# Side-chain changes in an antibody Fv modelled against ThiS

The surface this antibody covers on ThiS, a bacterial sulfur carrier protein, combines nonpolar strand and loop residues, two neighbouring aspartates on a short helix, and loops bearing further acidic and polar groups. All structures and binding effects described here are computed predictions, with no experimental measurement behind them.

Target sequence: MIRVNDKFTVRWRPGMTIRDLLNELKFTFPRLVIAVNGEVIPRDDWETYELQDGDEVKVIHMTAGG

Starting Fv, heavy and light chains: VH: QVQLVQSGAEVKKPGSSVKVSCKASGGSILVNPISWVRQAPGQGLEWMGWILLFFDQRNYAQKFQGRVIITADESSNTAYMELNSLKSEDTAVYYCAKHFVIRSSPSSKRGVHPLLIWGQGTMVTVSS VL: DIVLTQTPLSLPVSLGDQASISCRSSQSLVDDDGNTVLHWYLQKPGQSPKLLIYKASNRFSGVPDRFSGSGSGTDFTLKISRVEAEDLGVYFCSQNLEDNVFTFGAGTKLELK

Backbone model:
């Protein structure tokens, strides 16, 4: 299980990437910041960064001018 | 994919300062850790420091502590490296490089950070 | 700082030869989770460095399989099974064991005899 924003969980599977997680959550906001276990993962690396069971993911929507 | 384009070559006198820019495209400087690495003519690579703007975090190699200032500006999507009190030994090509953040192992909670995307380099020549 | 010592500093070869480059670290490059944080780069003349191998043994996308990395702890090796002209240049090992503190080996120049 992956814990998201300290609010809910998503079922983990082998090979699941950050991109896969965002697709399942339907998070399409243009300025998302993703941190896994407290570490920021850049957008270019979302396709290759593999999540693991027990990961804590923060999904942060940045507003313009923030 | 992020690309990095650096400012042009500079010729400086000893005792002066230089500020090299590194403009990112295809991604935001805010969330991409950027390192600065230099290479003196005919020499190896020397890491100077990095910045992650999102957490306002910087780290400098001990050798450059006190002389180097690494900054970034989200609105221009540009990172900067300023090196003060220049000496002839500071003659080098200066590179910015974006980290590749990848999962270390299935059991690890932390990523590793090889340097993947490099700018084209900026020659800084320090001579009288 | 963690010191990386590369040997040899210059490696003359003929095309088609096997080449082997060593990188020795002043301390273990295995973190508390068992991860090895040693990377290899190739810098061709007039170019920026390019990532070849990360985490000691993982080839970056597009790197030919004639390149292989091995080793653990303090002793690491980069091998090229059959040297081609495009492989000539300077090879650097690098580590980032402590958070975002990077060091590089002095480089090994792979050159024609």
């Amino acid at each position: 299980m992956i814990r998201v924003n300290d609010k809910f969980t998503v079922r983990w599977r082998p090979g699941m990437t950050i991109r896969d997680l965002l697709n399942e959550l339907k998070f399409t906001f243009p300025r998302l910041v993703i941190a896994v276990n407290g570490e920021v993962i850049p957008r270019d690396d979302w396709e290759t960064y593999e999540l693991q069971d027990g990961d804590e993911v923060k999904v942060i929507h940045m507003t313009a001018g923030g | 994919q992020v690309q990095l384009v650096q400012s042009g070559a500079e010729v400086k006198k000893p005792g002066s300062s230089v500020k090299v820019s590194c403009k990112a495209s295809g991604g935001s400087i805010l969330v991409n850790p950027i390192s600065w690495v230099r290479q003196a003519p005919g020499q190896g690579l020397e890491w100077m420091g990095w910045i992650l703007l999102f957490f306002d975090q910087r780290n400098y190699a001990q050798k450059f502590q006190g002389r180097v200032i690494i900054t970034a500006d989200e609105s221009s999507n540009t990172a900067y490296m300023e090196l003060n009190s220049l000496k002839s030994e500071d003659t080098a090509v200066y590179y910015c490089a974006k980290h590749f953040v990848i999962r270390s192992s299935p059991s690890s909670k932390r990523g590793v950070h090889p340097l993947l995307i490099w700018g084209q380099g900026t020659m800084v020549t320090v001579s009288s | 700082d963690i010191v990386l010592t590369q040997t040899p500093l210059s490696l003359p070869v003929s095309l088609g030869d096997q080449a082997s480059i060593s990188c020795r670290s002043s301390q273990s490059l295995v973190d508390d989770d068992g991860n090895t944080v040693l990377h290899w780069y190739l810098q061709k003349p007039g170019q920026s460095p390019k990532l070849l191998i990360y985490k000691a043994s993982n080839r970056f996308s597009g790197v030919p399989d004639r390149f292989s990395g091995s080793g653990s702890g303090t002793d690491f090796t980069l091998k090229i099974s059959r040297v081609e002209a495009e492989d000539l240049g300077v090879y650097f090992c690098s580590q980032n064991l402590e958070d975002n503190v990077f060091t590089f080996g002095a480089g090994t120049k792979l050159e024609l005899k």

Residues are numbered sequentially along each chain, not by an antibody numbering scheme. The starting Fv binds through its heavy chain in the model. CDR-H1 and CDR-H2 cover target V33, V40, P42 and I60, while the long CDR-H3 reaches target E39, D45 and D55. Each variant is made from, and compared with, the working design, meaning the best design up to that point.

## Heavy-chain V101R

Heavy-chain V101R, in CDR-H3, is predicted to bind far worse. The original valine rests against target P42, and its backbone hydrogen-bonds to target D45. The variant has no reliable pose, so its contacts are unknown. A long, charged arginine probably suits this nonpolar spot poorly, despite the acid nearby.

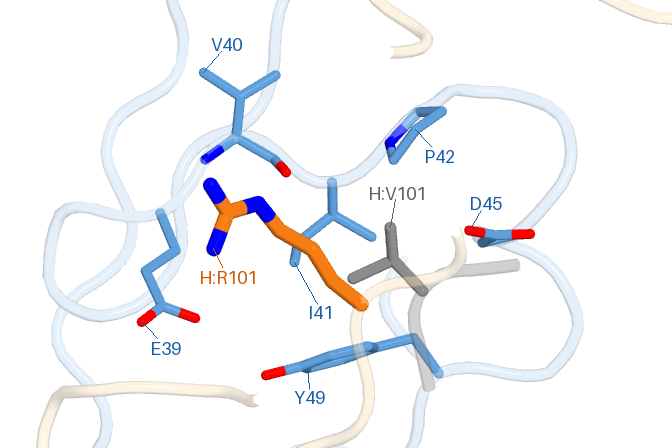
Heavy-chain V101R near target P42, D45 and Y49, with the old side chain in gray, the new one in orange and target residues in blue. In every panel, a dashed line is a polar contact in that particular model; only those that persist from model to model count as bonds in the text.

## Heavy-chain V101I, K109D and R110Q

Combining heavy-chain V101I, K109D and R110Q is expected to reduce affinity sharply, and no dependable complex emerges. In the working design, heavy-chain K109 lies against target N37, and heavy-chain R110 grazes target E39 and Y49. Replacing two positive charges with an acid and an amide may be unfavorable beside this acidic surface, although the three changes cannot be separated.

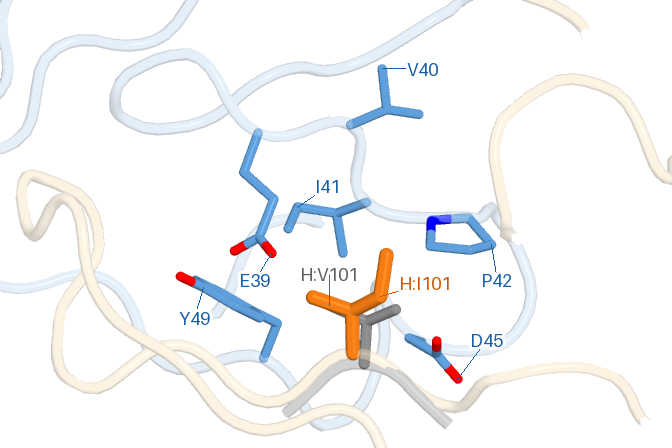
Heavy-chain V101I laid onto the working design's pose, near target P42, D45 and Y49.

## Heavy-chain V101R and K109S

The variant carrying heavy-chain V101R and K109S scores far below the working design. It cannot be placed with confidence. Serine removes most of the side chain that meets target N37, but the arginine alone already produces a large predicted loss, so little is learned about K109S.

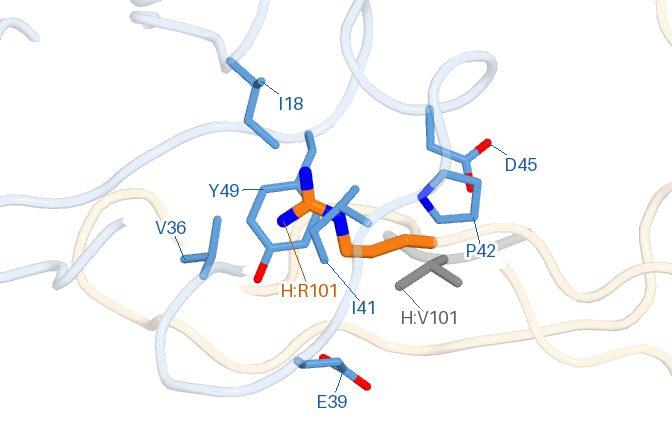
Heavy-chain V101R laid onto the working design's pose, near target I41, P42, D45 and Y49.

## Heavy-chain P106Y

Heavy-chain P106Y leaves predicted binding about the same. The CDR-H3 proline only brushes target Q52, whereas the larger tyrosine packs against it. Meanwhile, heavy-chain R103 loses its hydrogen bond to the backbone of target E50. Gain and loss may cancel, and the change is not kept.

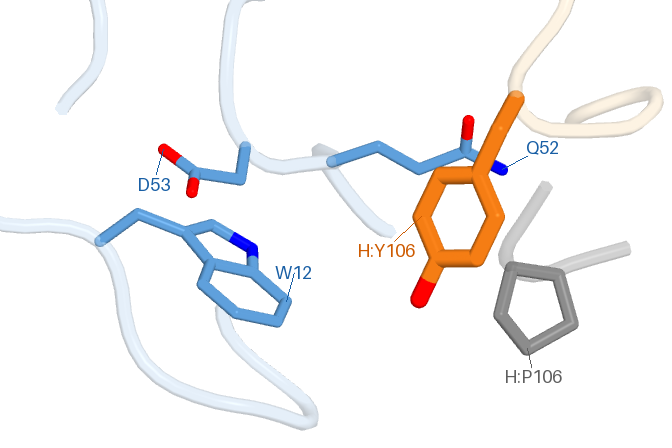
Heavy-chain P106Y near target W12, Q52 and D53, with the earlier binder laid onto the new pose.

## Heavy-chain G26E and R103N

With heavy-chain G26E and R103N, the Fv is predicted to bind much worse, and its placement becomes uncertain. Heavy-chain G26, in CDR-H1, has no lasting target contact. Heavy-chain R103, however, lies against target Y49 and Q52, hydrogen-bonds to the E50 backbone and forms a salt bridge with D55. Asparagine has neither the reach nor the charge for that role, making it the likelier cause, though the added glutamate may contribute.

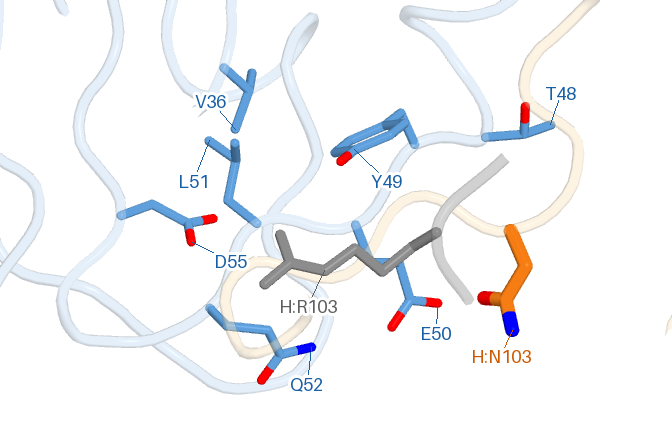
Heavy-chain R103N laid onto the working design's pose, near target Y49, E50, Q52 and D55.

## Heavy-chain V101I and R110F

Together, heavy-chain V101I and R110F are expected to enhance affinity. Isoleucine keeps the valine's contact with target P42 and backbone bond to D45, and its extra carbon reaches target Y49. Phenylalanine packs against target N37 and E39, where arginine only skimmed E39 and Y49. Heavy-chain F54 loses contact with target I60.

Fuller packing by CDR-H3 plausibly explains the gain, but neither change is isolated. The result also suggests that the earlier loss with V101I owes more to its companions. Both changes enter the working design.

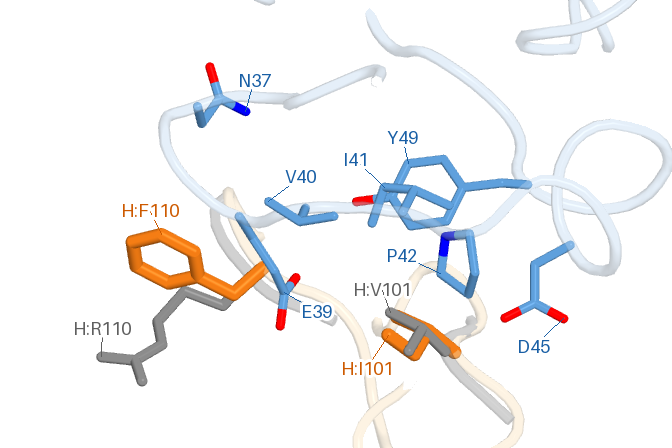
Heavy-chain V101I and R110F with target N37, E39, P42, D45 and Y49.

## Heavy-chain F100Y and F110S

Heavy-chain F100Y with F110S scores far below the working design. No trustworthy pose is obtained. Tyrosine adds a hydroxyl to the ring lying against target D45, while serine removes the ring covering target N37 and E39. Lost packing at heavy-chain position 110 is a reasonable explanation, but the hydroxyl could also be poorly accommodated.

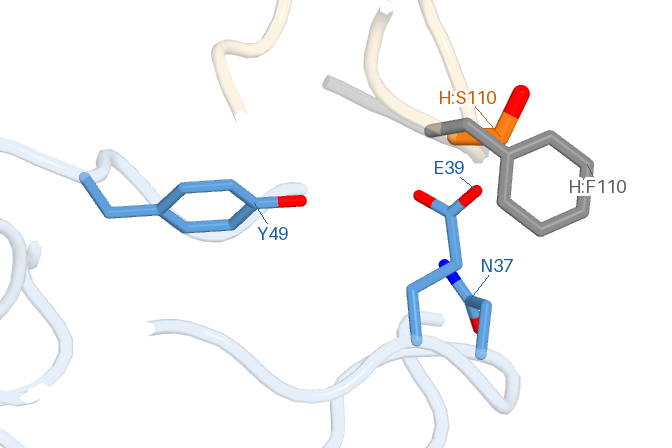
Heavy-chain F110S near target N37, E39 and Y49.

## Heavy-chain K98Q

A large reduction in affinity is expected from heavy-chain K98Q. At the base of CDR-H3, the lysine touches target D44 and forms a salt bridge with D45. Glutamine can hydrogen-bond but cannot balance their negative charge. This single change leaves the model without a dependable pose, suggesting that the charge pair helps anchor the Fv.

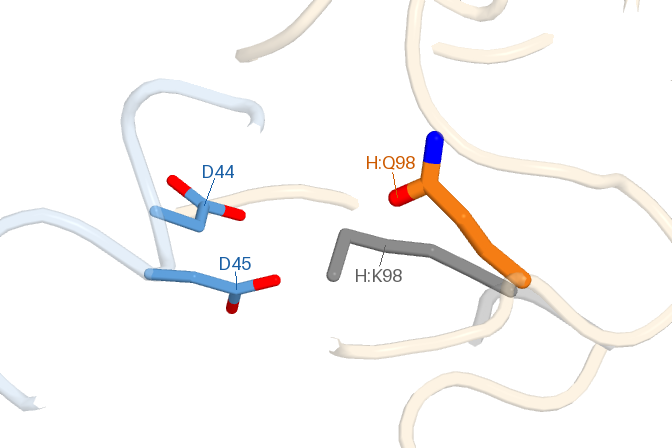
Heavy-chain K98Q laid onto the working design's pose, beside target D44 and D45.

## Heavy-chain S104N

Heavy-chain S104N is predicted to bind better. The CDR-H3 serine has no steady contact, and asparagine only grazes target E50. Next door, heavy-chain R103 exchanges its side-chain hydrogen bond to the E50 backbone for a backbone-to-backbone bond, while heavy-chain K98 stops packing against target D44. The benefit may therefore come from how the loop sits rather than from asparagine's own contact. The change is carried forward.

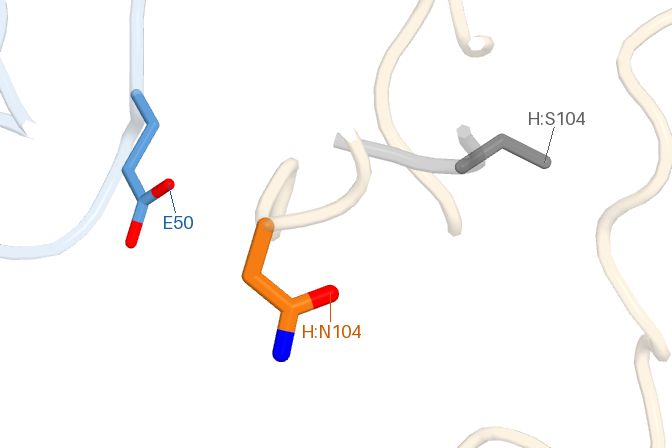
Heavy-chain S104N beside target E50, with the earlier binder laid onto the new pose.

## Heavy-chain F55Y with light-chain N35D and E98V

The combination of heavy-chain F55Y with light-chain N35D and E98V scores above the working design. In CDR-H2, tyrosine preserves the ring's packing on target V40 and adds a hydrogen bond to the backbone of target G38, a natural use for its hydroxyl. The light-chain positions, in CDR-L1 and CDR-L3, make no stable target contact before or after. Tyrosine offers the most visible explanation, but indirect light-chain effects cannot be excluded. All three changes are retained.

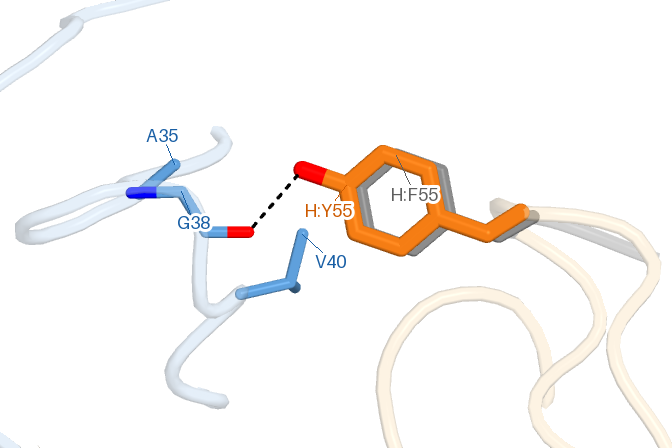
Heavy-chain F55Y near target A35, G38 and V40.

## Heavy-chain F100K and S107N

Heavy-chain F100K and S107N together score about level with the working design. Lysine keeps the phenylalanine's contact with target D45, adds a salt bridge to it and hydrogen-bonds to the target D44 backbone. Asparagine's backbone bonds to target Q52, where serine has no steady contact. The cost of stripping water from these polar groups may offset the new bonds. Neither change is adopted.

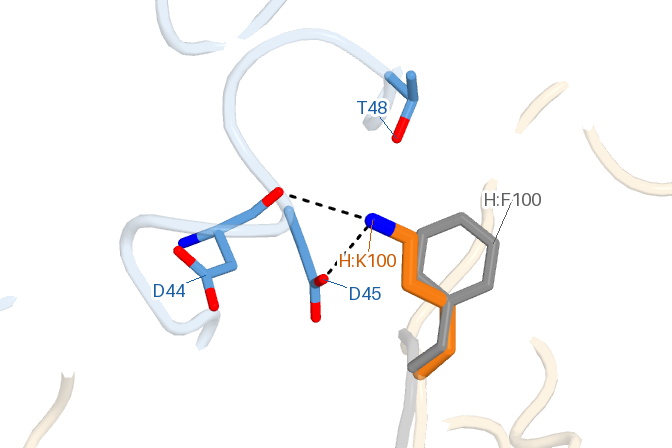
Heavy-chain F100K near target D44, D45 and T48.

## Heavy-chain S107N

On its own, heavy-chain S107N makes no appreciable difference to predicted affinity. The asparagine now just brushes target Q52, without the backbone bond seen alongside F100K. This CDR-H3 position appears peripheral, and the working design keeps serine.

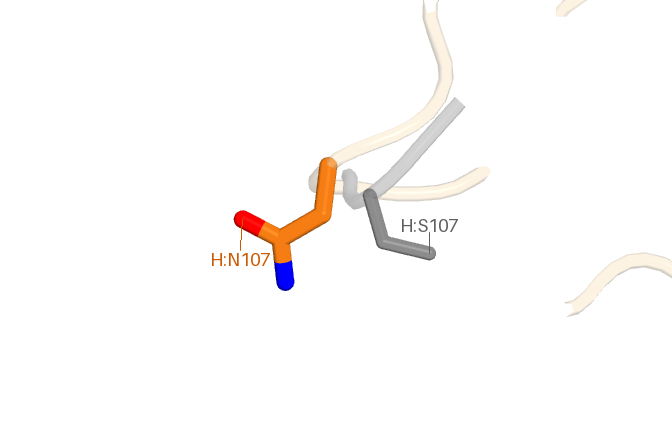
Heavy-chain S107N, with no target residue close enough to be drawn.

## Heavy-chain Y55K

Heavy-chain Y55K is predicted to bind far worse. Lysine still hydrogen-bonds to the target G38 backbone but loses the tyrosine's packing on V40. Elsewhere, heavy-chain I101 loses a contact it has in the working design with target I41, and heavy-chain F100 gains one with target T48. The hydrogen bond alone seems insufficient when the nonpolar contacts slip.

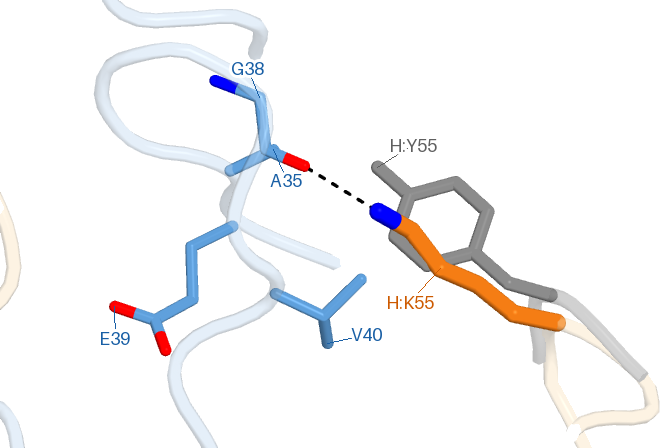
Heavy-chain Y55K near target G38, E39 and V40.

## Heavy-chain N32L and S107N

Pairing heavy-chain N32L with S107N is expected to reduce affinity greatly. In CDR-H1, leucine meets target P42 just as asparagine does. Heavy-chain position 107 has no steady contact with either side chain, and heavy-chain V2 gains packing against target D44. Since S107N alone is neutral, N32L is the likely cause, but the contacts do not explain the loss.

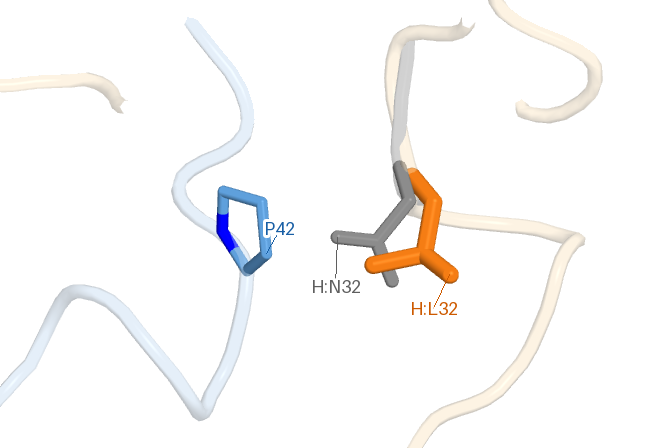
Heavy-chain N32L beside target P42.

## Heavy-chain L30I, I102Q and N104D

With heavy-chain L30I, I102Q and N104D, the variant scores far below the working design and has no credible pose. Before the changes, heavy-chain L30 grazes target M62, heavy-chain I102 packs against target T48, and heavy-chain N104 lightly touches target E50. Glutamine makes a nonpolar contact polar, and aspartate puts one acid near another. Either could be costly, and a role for L30I cannot be ruled out.

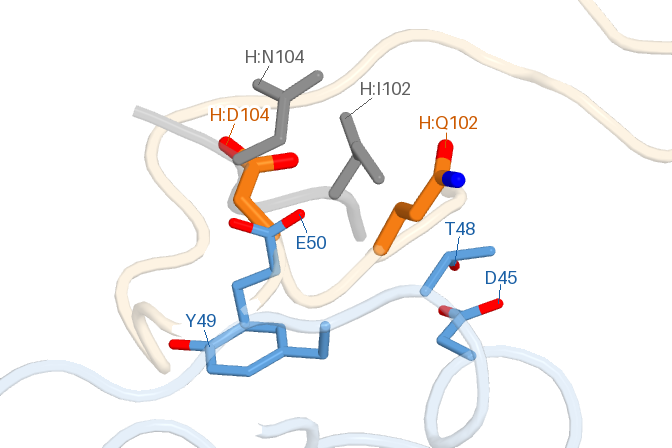
Heavy-chain I102Q and N104D laid onto the working design's pose, near target T48, Y49 and E50.

## Heavy-chain V31F and F100L

Heavy-chain V31F with F100L is predicted to bind much worse. In CDR-H1, phenylalanine touches the same target residues as valine: V33, V40 and P42. Leucine only skims target D45 and T48, where the original ring packs against D45, and heavy-chain I101 loses target I41. Extra bulk at heavy-chain position 31 may unseat the Fv, or leucine may fill position 100 too loosely; this pair does not distinguish the two.

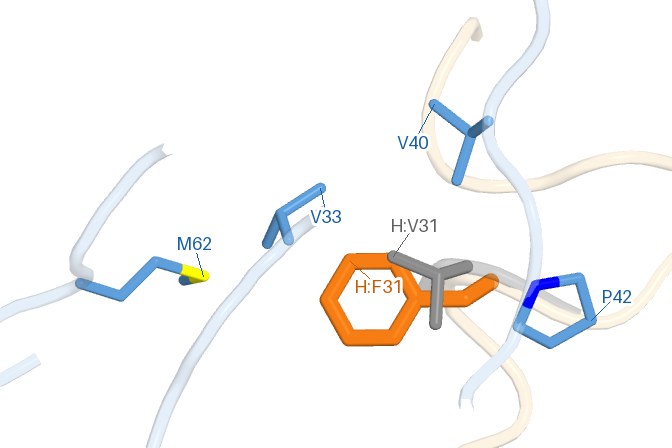
Heavy-chain V31F near target V33, V40, P42 and M62.

## Heavy-chain K98R and G111T

A steep drop in affinity is expected for heavy-chain K98R with G111T, and the pose is unresolved. Arginine retains the charge that lysine offers target D45 but is larger and differently shaped. Threonine adds a branched side chain where the glycine backbone hydrogen-bonds to target E39, and may restrict the bend of CDR-H3. Either change could be responsible.

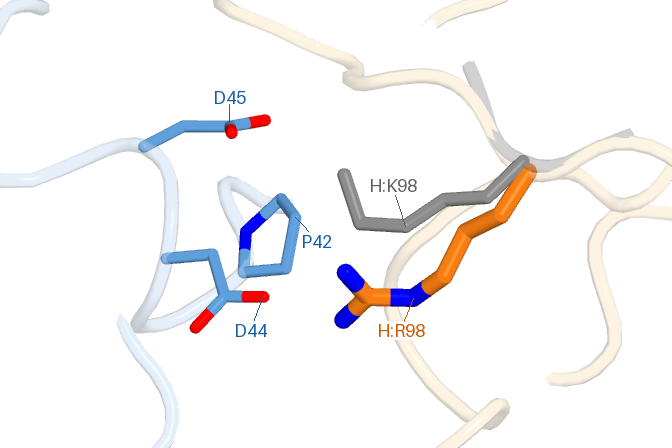
Heavy-chain K98R laid onto the working design's pose, near target P42, D44 and D45.

## Heavy-chain P33H, Y55K and F100K

Heavy-chain P33H, Y55K and F100K together are predicted to bind about as well as the working design. Heavy-chain position 33, in CDR-H1, makes no steady contact as proline or histidine. Heavy-chain K55 keeps both of the tyrosine's contacts, the bond to target G38 and the packing on V40. Heavy-chain K100 again adds a salt bridge to target D45 and a bond to the D44 backbone.

The contrast with Y55K alone suggests that lysine is tolerable when V40 stays covered, though which companion permits this is unclear. The changes are not kept.

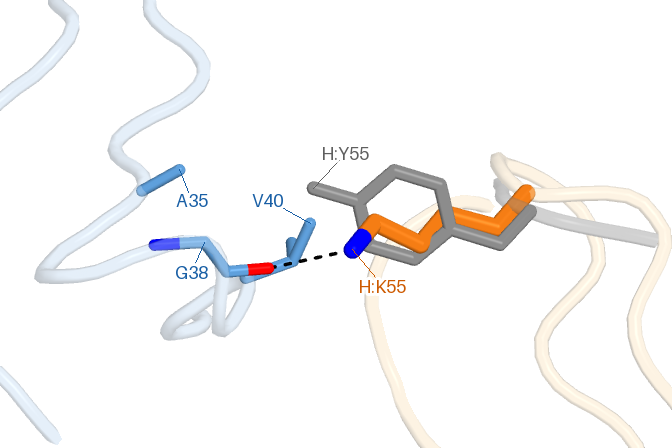
Heavy-chain Y55K near target A35, G38 and V40.

## The final design

The best design overall carries heavy-chain F55Y, V101I, S104N and R110F, with light-chain N35D and E98V. It is predicted to bind far better than the starting Fv, and its interface is modelled with confidence.

Final sequence: VH: QVQLVQSGAEVKKPGSSVKVSCKASGGSILVNPISWVRQAPGQGLEWMGWILLFYDQRNYAQKFQGRVIITADESSNTAYMELNSLKSEDTAVYYCAKHFIIRNSPSSKFGVHPLLIWGQGTMVTVSS VL: DIVLTQTPLSLPVSLGDQASISCRSSQSLVDDDGDTVLHWYLQKPGQSPKLLIYKASNRFSGVPDRFSGSGSGTDFTLKISRVEAEDLGVYFCSQNLVDNVFTFGAGTKLELK

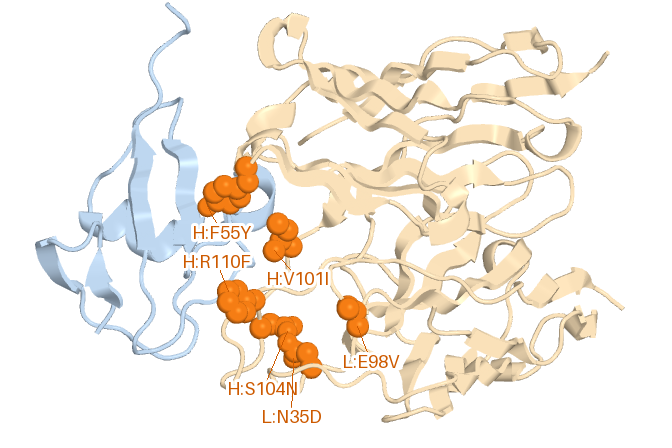
The whole final complex, with the target in pale blue, the binder in pale orange and side chains that differ from the start as orange spheres.

## What this ThiS surface favors

The predictions favor well-fitted nonpolar cover over target V33, V40, I41, P42 and Y49, supplied by heavy-chain V31, F54, Y55 and I101. Position 101 suits a branched aliphatic residue. At heavy-chain position 55, tyrosine both covers target V40 and bonds to the G38 backbone. Heavy-chain F110 adds packing on target N37 and E39, although its benefit is seen only together with I101.

Around this patch, the models favor specific partners for the target's acids: heavy-chain K98 for D45, heavy-chain R103 for D55, and the heavy-chain G111 backbone with H113 for E39. Asparagine is preferred to serine at heavy-chain position 104, possibly for its effect on the loop. Extra contacts from heavy-chain positions 100, 106 and 107 bring no clear predicted gain.

The clearest heavy-chain changes to avoid are arginine at 101, neutralizing K98, lysine at 55 without supporting changes, and probably leucine at 32. Evidence from combined changes also argues, less firmly, against shortening R103 or F110, enlarging V31 or G111, and placing acids at 104 or 109.